# A helical minibinder against an Actinomycetes DUF1048 protein

The surface covered by this binder is built from several helices and their adjoining loops, and it mixes aromatic, aliphatic and charged side chains. It belongs to a DUF1048 domain-containing protein from Actinomycetes, possibly represented here by a single domain.

Target sequence: MRNPIEYIVGDLEAKKQWREYKTRVKALPSAYRTAYKGLERYATIFGPVDHSDSMMNMFGDLVDLMERAAVDGHPVRDVVGEDPTDFMESFIDAYRGNGKSFVEKERFKLADSLDRAVAEQESRSAGEGGRQ

Starting binder, 83 residues: SDELSFLLAKELLKKLNSLDDEEIREIIKELLAKGLYEVIFRILREVEDDDIFDIIMDVLFESGEAGHVFGKFHKFVEKFYLQ

This is the structural model for those sequences.
């Protein structure tokens, strides 16, 4: 039976996953580790947060990618390219709900609402303007 | 209120730069215990020191409450993006 304090402090498995992740990041070669801090920060601020598991899966896959590239001897610039923001947005999109970021979901809601309003206005204008 | 969260985050950011690691951990744990998740997220967005950022991330994930903080981020972005 688990200790009630362990439930209050949080899920033991989530805590273990985070510590293992941190160890993997620290083990990256110096250039990769330095670049990783910037990528991790970007993903934290702009990444998916609808599902807590999505964040850890994303971080796990990101460190997997950097480990493989480092082992293969690729320069970190070749992995992330000239625009690290574009790299990270492409990477993050795989973890967003329904393949859409929170901002993209709001953009679709706004566009949809406006399309309905325009259609309603055009339907009323067509009904009224048919005599002119 | 969002204005109070902004002001509190701003004052804490000034203070964090002068604290050691354990003092920073204690402040973030206190904010978590008080449910001040939006304050924590505002600090994360604004903090420039990578070591402080890492300490905050450690506390959030080790506590199991990261989802509460980042869930507030979505509401924060929704509120300001639609204003």
């Amino acid at each position: 039976m688990r200790n009630p304090i362990e439930y209050i402090v949080g899920d033991l498995e989530a805590k273990k996953q985070w510590r293992e992740y941190k160890t993997r990041v620290k083990a990256l070669p110096s250039a990769y580790r330095t670049a990783y801090k910037g990528l991790e920060r970007y993903a934290t601020i702009f990444g998916p947060v609808d599902h807590s598991d999505s964040m850890m899966n994303m971080f796990g896959d990101l460190v997997d990618l950097m480990e493989r590239a480092a082992v293969d001897g690729h320069p970190v610039r070749d992995v992330v390219g000239e625009d690290p923001t574009d790299f990270m947005e492409s990477f993050i999109d795989a973890y967003r709900g329904n393949g859409k970021s929170f901002v993209e979901k709001e953009r679709f809601k706004l566009a949809d609402s406006l399309d309905r309003a325009v259609a309603e206005q055009e339907s009323r204008s067509a009904g009224e303007g048919g005599r002119q | 209120s969002d204005e109070l969260s902004f002001l509190l985050a701003k004052e804490l950011l000034k203070k964090l730069n002068s604290l050691d690691d354990e003092e920073i951990r204690e402040i973030i744990k206190e904010l978590l215990a008080k449910g001040l998740y939006e304050v924590i997220f505002r600090i994360l967005r604004e903090v420039e020191d990578d070591d402080i950022f890492d300490i905050i991330m450690d506390v959030l994930f080790e506590s199991g409450e990261a989802g509460h903080v980042f869930g507030k981020f979505h509401k924060f972005v929704e509120k300001f993006y639609l204003q």

All structures and binding outcomes here were predicted by a computer model, not measured. Each mutant was compared with the parent, meaning the best design up to that point. Mutations always refer to the binder.

## The binder's fourth and fifth helices

The starting design could not be placed reliably on the target, so its residues had no assignable contacts. E78Q removed a negative charge from helix 5. The prediction was essentially unchanged, the placement remained uncertain, and the parent was kept.

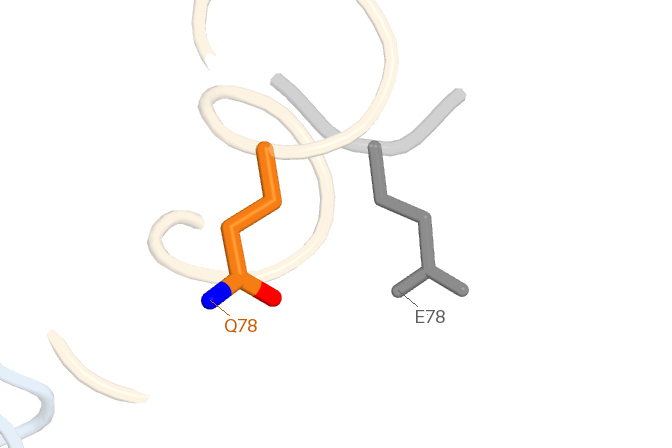
E78Q, with the old binder overlaid on the new pose and no target residue near enough to draw; close-ups show old side chains in gray, new ones in orange and target residues in blue. In every panel, a dashed line is a polar contact in that particular model; some don't hold up in repeat predictions, and the text doesn't count them.

The next mutant combined F61L and E62H in helix 4 with F70Y and F73L in helix 5. It ranked lower. With neither design convincingly docked, contacts offered no explanation.

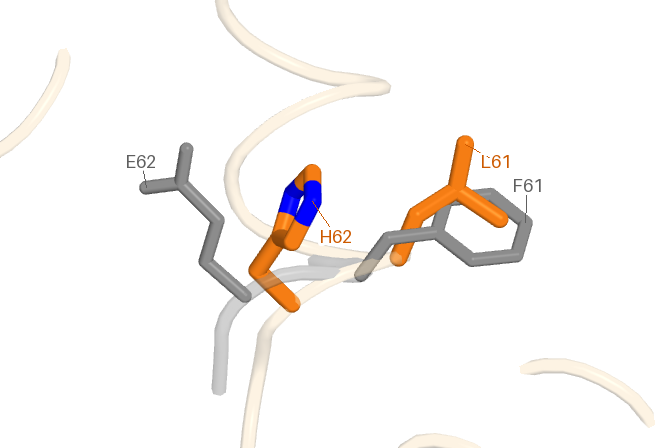
F61L and E62H, with the old binder overlaid on the new pose and no target residue in range.

V47E, in a loop, came with F53K, E62M and H74V in helices 4 and 5. The calculation disfavored this set, which again lacked a dependable binding mode.

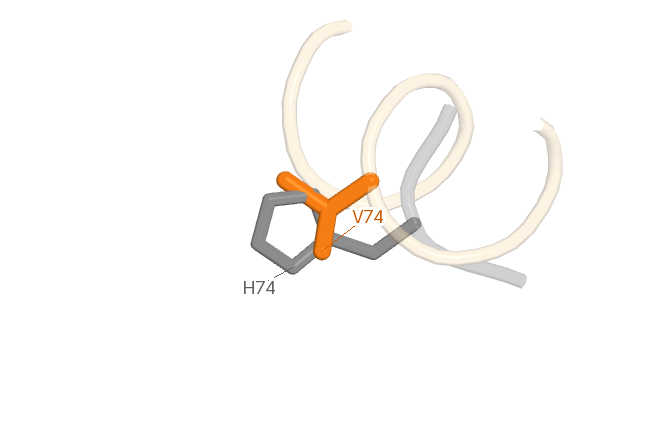
H74V, with the old binder overlaid on the new pose and no target residue nearby.

L4I in helix 1 and M57L in helix 4 each exchanged one hydrophobic residue for another in the still unplaced parent. This mutant came out far ahead in the prediction and became the parent. It had a defined pose, with binder L57 against target W18 and E40, while binder I4 made no consistent contact. Leucine, less flexible than methionine, may have helped seat helix 4, although neither mutation was tested alone.

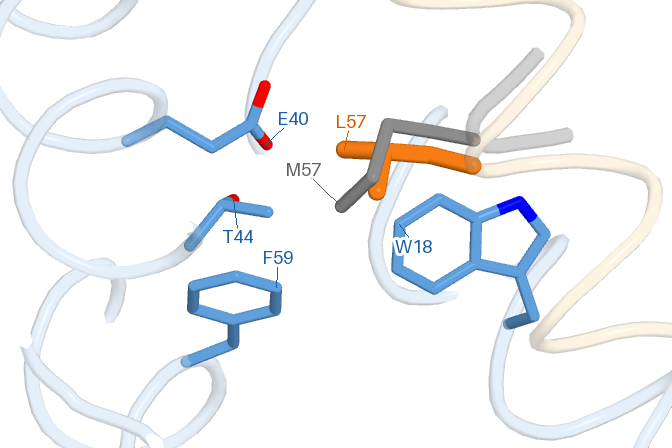
M57L among target W18, E40, T44 and F59.

## Around target I45 and P48

H74A removed a histidine that hydrogen-bonded to the backbone of target P48 and lay against target P48, V49 and D50. The modelled interaction got stronger, and the mutation was kept. Alanine still touched P48 and V49, and binder V77 now reached P48 too. A small side chain probably let helix 5 settle against this loop, outweighing the lost hydrogen bond.

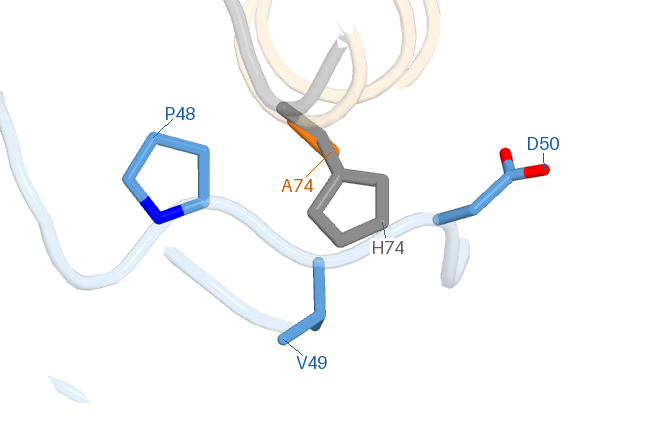
H74A beside target P48, V49 and D50.

A33S changed a helix 2 residue with no regular target contact, while F41Y added a hydroxyl to a ring resting on target I45. The pair ranked far lower, and the binder could no longer be placed with confidence. One possible cause was the cost of burying a polar group against isoleucine.

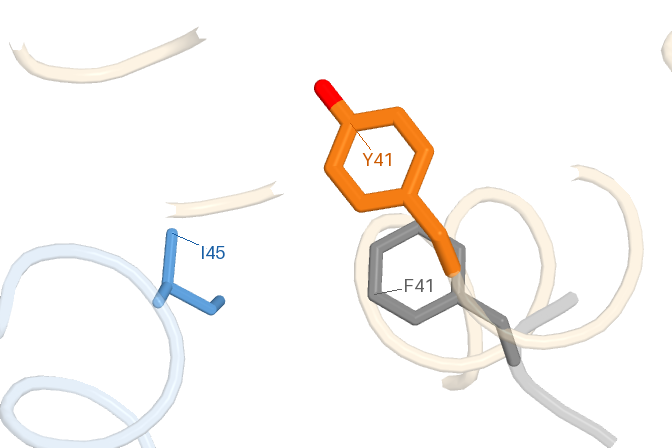
F41Y next to target I45.

R45K, F61M, E65Q and A74V came together. In the parent, R45 lay on target I45, F61 on target W18, M55, M56 and F59, and A74 on target P48 and V49; E65 had no stable partner. The mutant was expected to be a weaker binder. Its pose moved, K45 only grazed target R41, and M61 lost both target methionines, though V74 kept alanine's contacts. Binder F73 gained target I45, but binder F41 and V77 lost their packing. Poorer hydrophobic coverage was a plausible cause, not assignable to any one mutation.

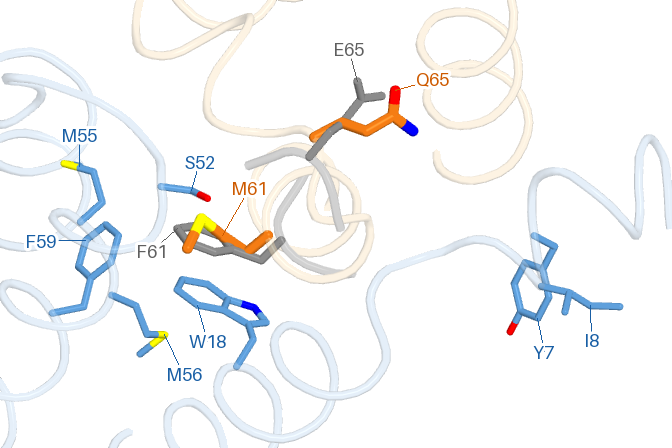
F61M and E65Q with target Y7, I8, W18, S52, M55, M56 and F59.

## The binder's first three helices and the target's T44 region

L16M, L19K, A33S and Y37F altered positions that made no lasting contact with the target. The calculation favored the mutant, and it became the parent. The new residues made no steady contacts either, so the interface did not explain the gain. Because A33S was tolerated here, F41Y became the likelier cause of the earlier loss of the pose.

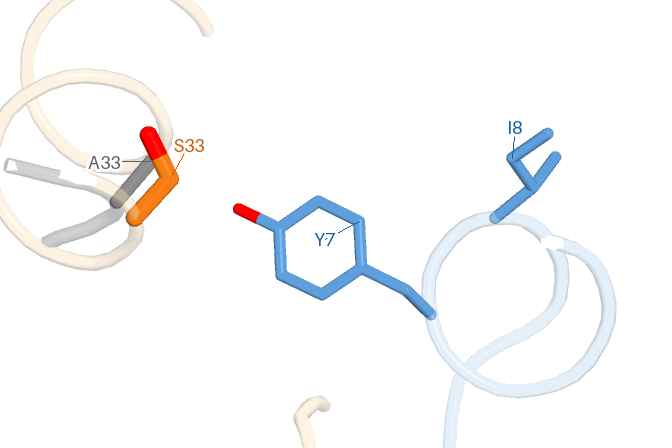
A33S with target Y7 and I8.

L44V shortened a leucine that brushed target R41, T44 and I45, and F70L replaced a ring packed against target T44, P48 and M55. The modelled interaction became much weaker. V44 packed against target I45, but L70 no longer reached T44. Binder F41 and R45 also came off target I45, and A74 off target P48, although V77 gained target F46. The smaller side chains may have failed to support the surrounding packing.

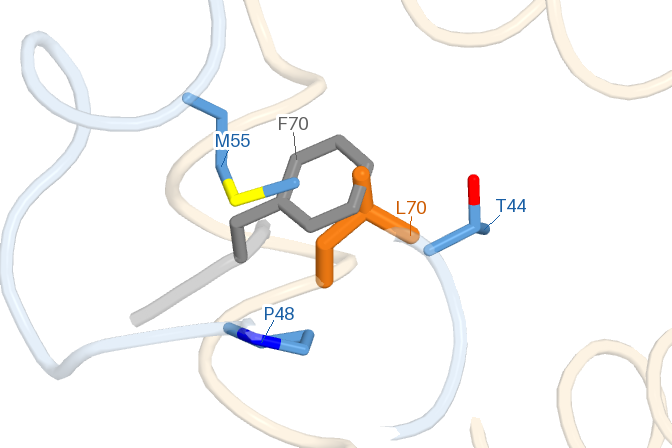
F70L with target T44, P48 and M55.

F37Y and L57M, both reversions, were joined by V77A and Y81F. Binder F37 had no steady partner, L57 touched target W18, V77 touched target P48, and Y81 covered target I45 and F46. The mutant fell far behind in the prediction and had no reliable pose. This fitted a role for leucine at 57, since every design with methionine there went unplaced, but the other mutations may have contributed.

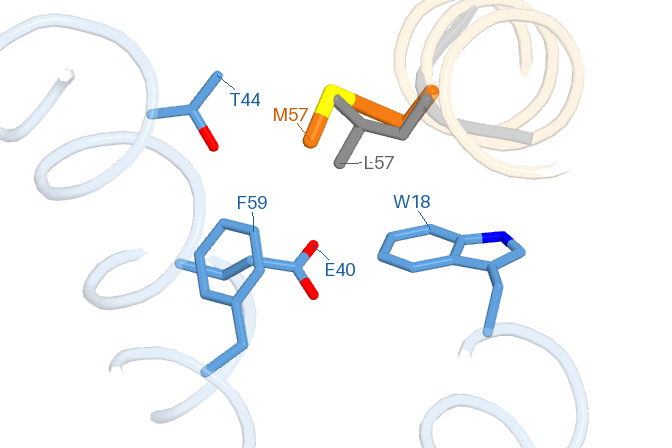
L57M among target W18, E40, T44 and F59.

V77S and Y81N put small polar residues where the parent packed against target P48, I45 and F46. The mutant ranked about level with the parent, which was retained. Both new residues hydrogen-bonded to the backbone of target I45, and N81 still touched F46. These bonds probably made up for the lost packing.

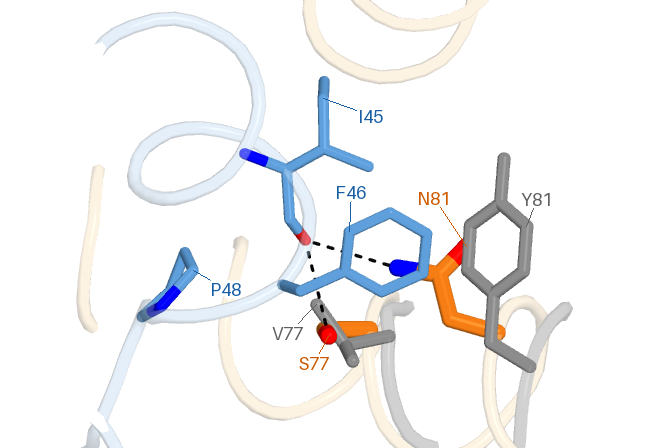
Y81N and V77S with target I45, F46 and P48.

## Target R41 and its neighbors

F41H changed the ring on target I45, and D50Q neutralized the binder aspartate that formed a salt bridge with target R41. The calculation strongly disfavored the pair. H41 had no consistent contact, and Q50 only skimmed target K37. Binder R45 lost target I45, and F70 and F73 lost target P48, while V77 picked up target F46. Giving up both a charge pair and a nonpolar contact probably loosened the interface.

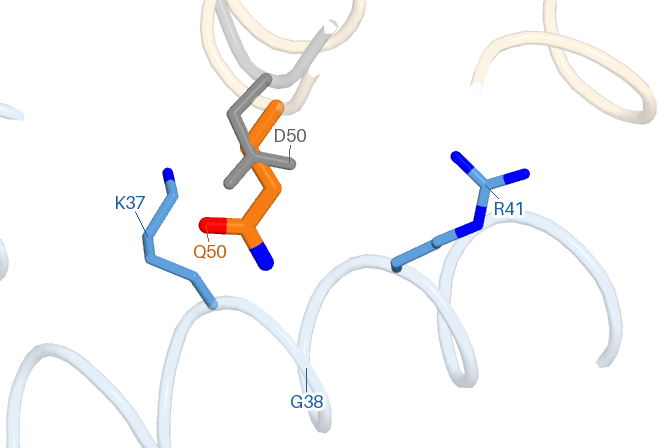
D50Q with target K37, G38 and R41.

Another mutant carried R45I, S63L, F70V and Y81Q. The original residues had lain on target I45, lightly against D11, across T44, P48 and M55, and over I45 and F46, respectively. It was expected to bind much more weakly. In a shifted pose, the new isoleucine still touched target I45, but V70 missed P48, and L63 and Q81 had no stable contacts. Binder D54 lost its salt bridge to target K37, and D58 its packing on target K22. As with F70L, a smaller residue at 70 may have left a gap, though neither change was isolated.

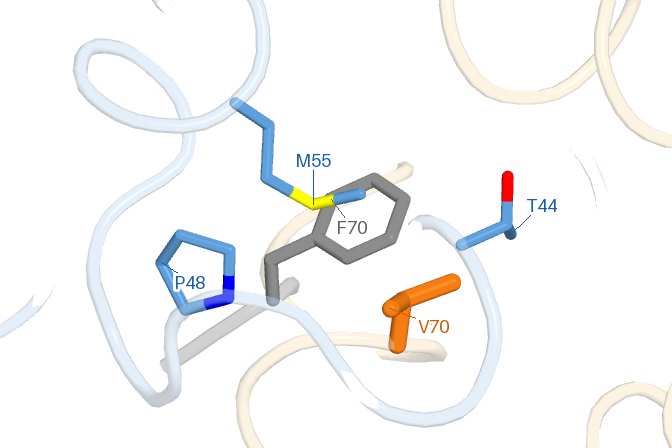
F70V with target T44, P48 and M55.

L44H and F53Y added polar groups to the leucine skirting target R41, T44 and I45 and to the ring lying on R41 and T44. This mutant ranked far below the parent. H44 hydrogen-bonded to target T44, and Y53 to target E40 and the backbone of R41. However, binder F41 lost target I45, and F70 and F73 lost target P48. The new bonds apparently did not repay the disrupted packing.

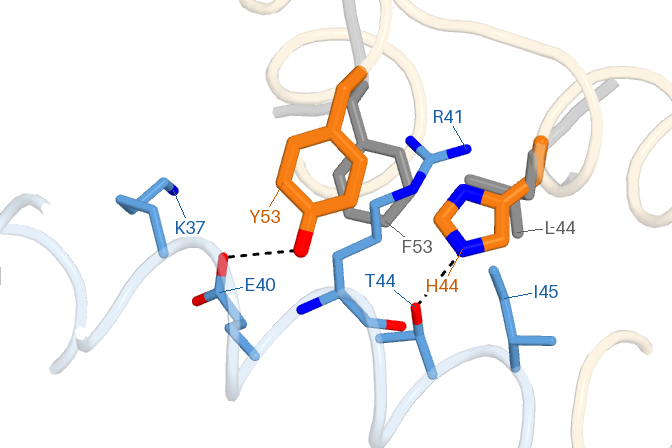
F53Y and L44H with target K37, E40, R41, T44 and I45.

## The W18 patch and the P48 loop

F41Y and F61M reappeared together, replacing the rings on target I45 and on target W18, M55, M56 and F59. The modelled interaction weakened. The pose shifted, Y41 made no steady contact, and M61 again kept only W18 and F59. The salt bridge to target K37 passed from binder D54 to D51. Methionine seemed unable to span the patch that phenylalanine covered, although tyrosine may have shared the blame.

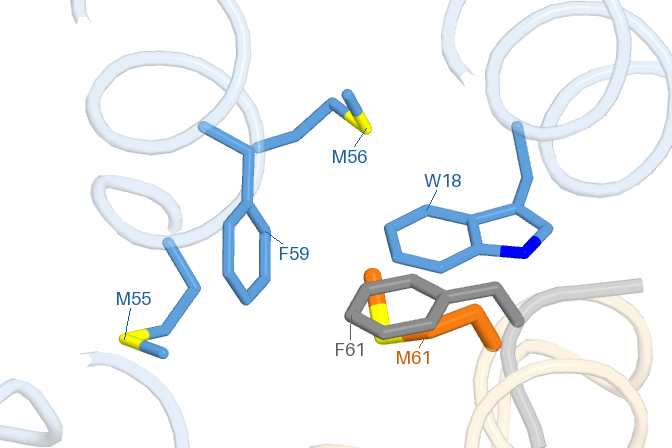
F61M with target W18, M55, M56 and F59.

D50E, F53R, D58E and F61R all fell in helix 4. Binder D50 had paired with target R41, and D58 with target K22 while hydrogen-bonding to W18; F53 had rested on target R41 and T44, and F61 on the W18 patch. The mutant came out far behind in the prediction, with no trustworthy pose. Arginine probably suited neither the neighborhood of positive R41 nor the hydrophobic patch, and the longer acids may have fitted poorly.

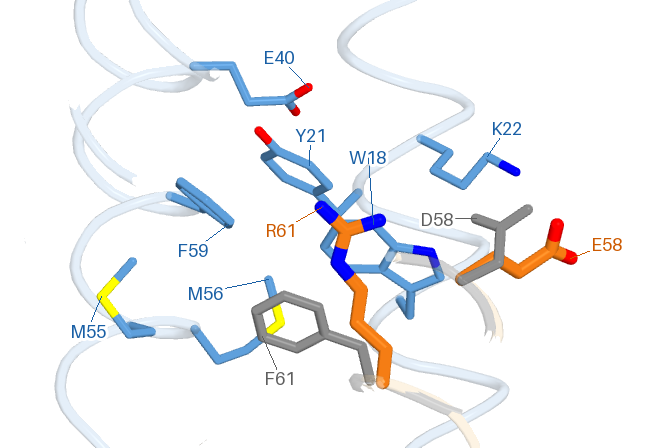
F61R and D58E, overlaid on the parent's pose, with target W18, Y21, K22, E40, M55, M56 and F59.

V47E changed a loop residue whose backbone hydrogen-bonded to target R41, and A74H restored histidine in place of the alanine on target P48 and V49. The mutant ranked lower. E47 kept the backbone bond, and H74 regained its bond to the P48 backbone and its contact with target D50. This agreed with the earlier preference for alanine, although an effect of the glutamate could not be excluded.

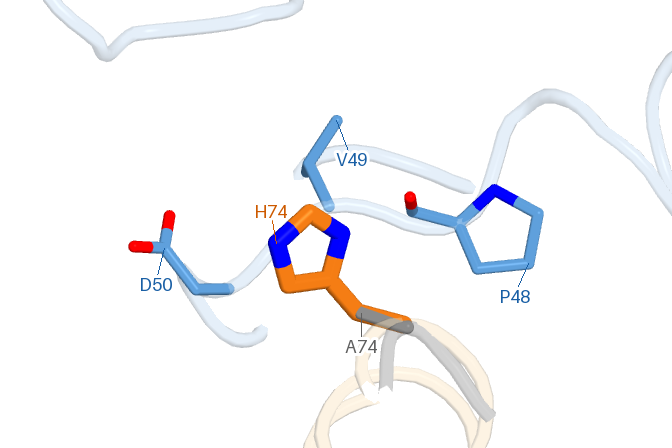
A74H beside target P48, V49 and D50.

## What this target wants from a binder

The best design carried L4I, L16M, L19K, A33S, Y37F, M57L and H74A. It ranked far above the start and had a confidently predicted interface.

Final sequence: SDEISFLLAKELLKKMNSKDDEEIREIIKELLSKGLFEVIFRILREVEDDDIFDIILDVLFESGEAGHVFGKFAKFVEKFYLQ

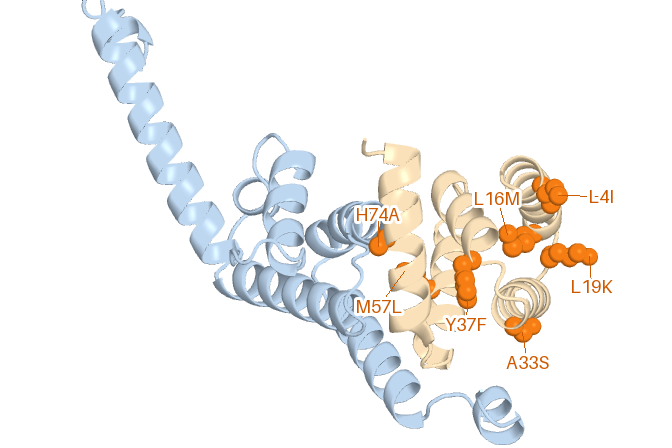
The final complex, with the target in pale blue, the binder in pale orange and side chains that differ from the start as orange spheres.

The predictions favored a largely hydrophobic binding face. Binder L57 and F61 covered target W18, with F61 extending to M55, M56 and F59. Phenylalanines at binder 41, 53 and 70 covered target I45, R41 with T44, and T44 with P48 and M55, respectively. Small A74, flanked by F73 and V77, suited the target's P48 loop. Binder aspartates 50, 54 and 58 paired with target R41, K37 and K22, and the backbones of binder V47 and E62 bonded to target R41 and D11.

The calculation disfavored mutants that shrank the phenylalanines at 41, 53, 61 or 70 or made them polar, enlarged A74, or altered D50, though most of this evidence came from combined mutations. Binder positions 77 and 81 were more forgiving, accepting serine and asparagine together where these could bond to the target backbone. Elsewhere, added hydrogen bonds did not appear to compensate for lost close packing.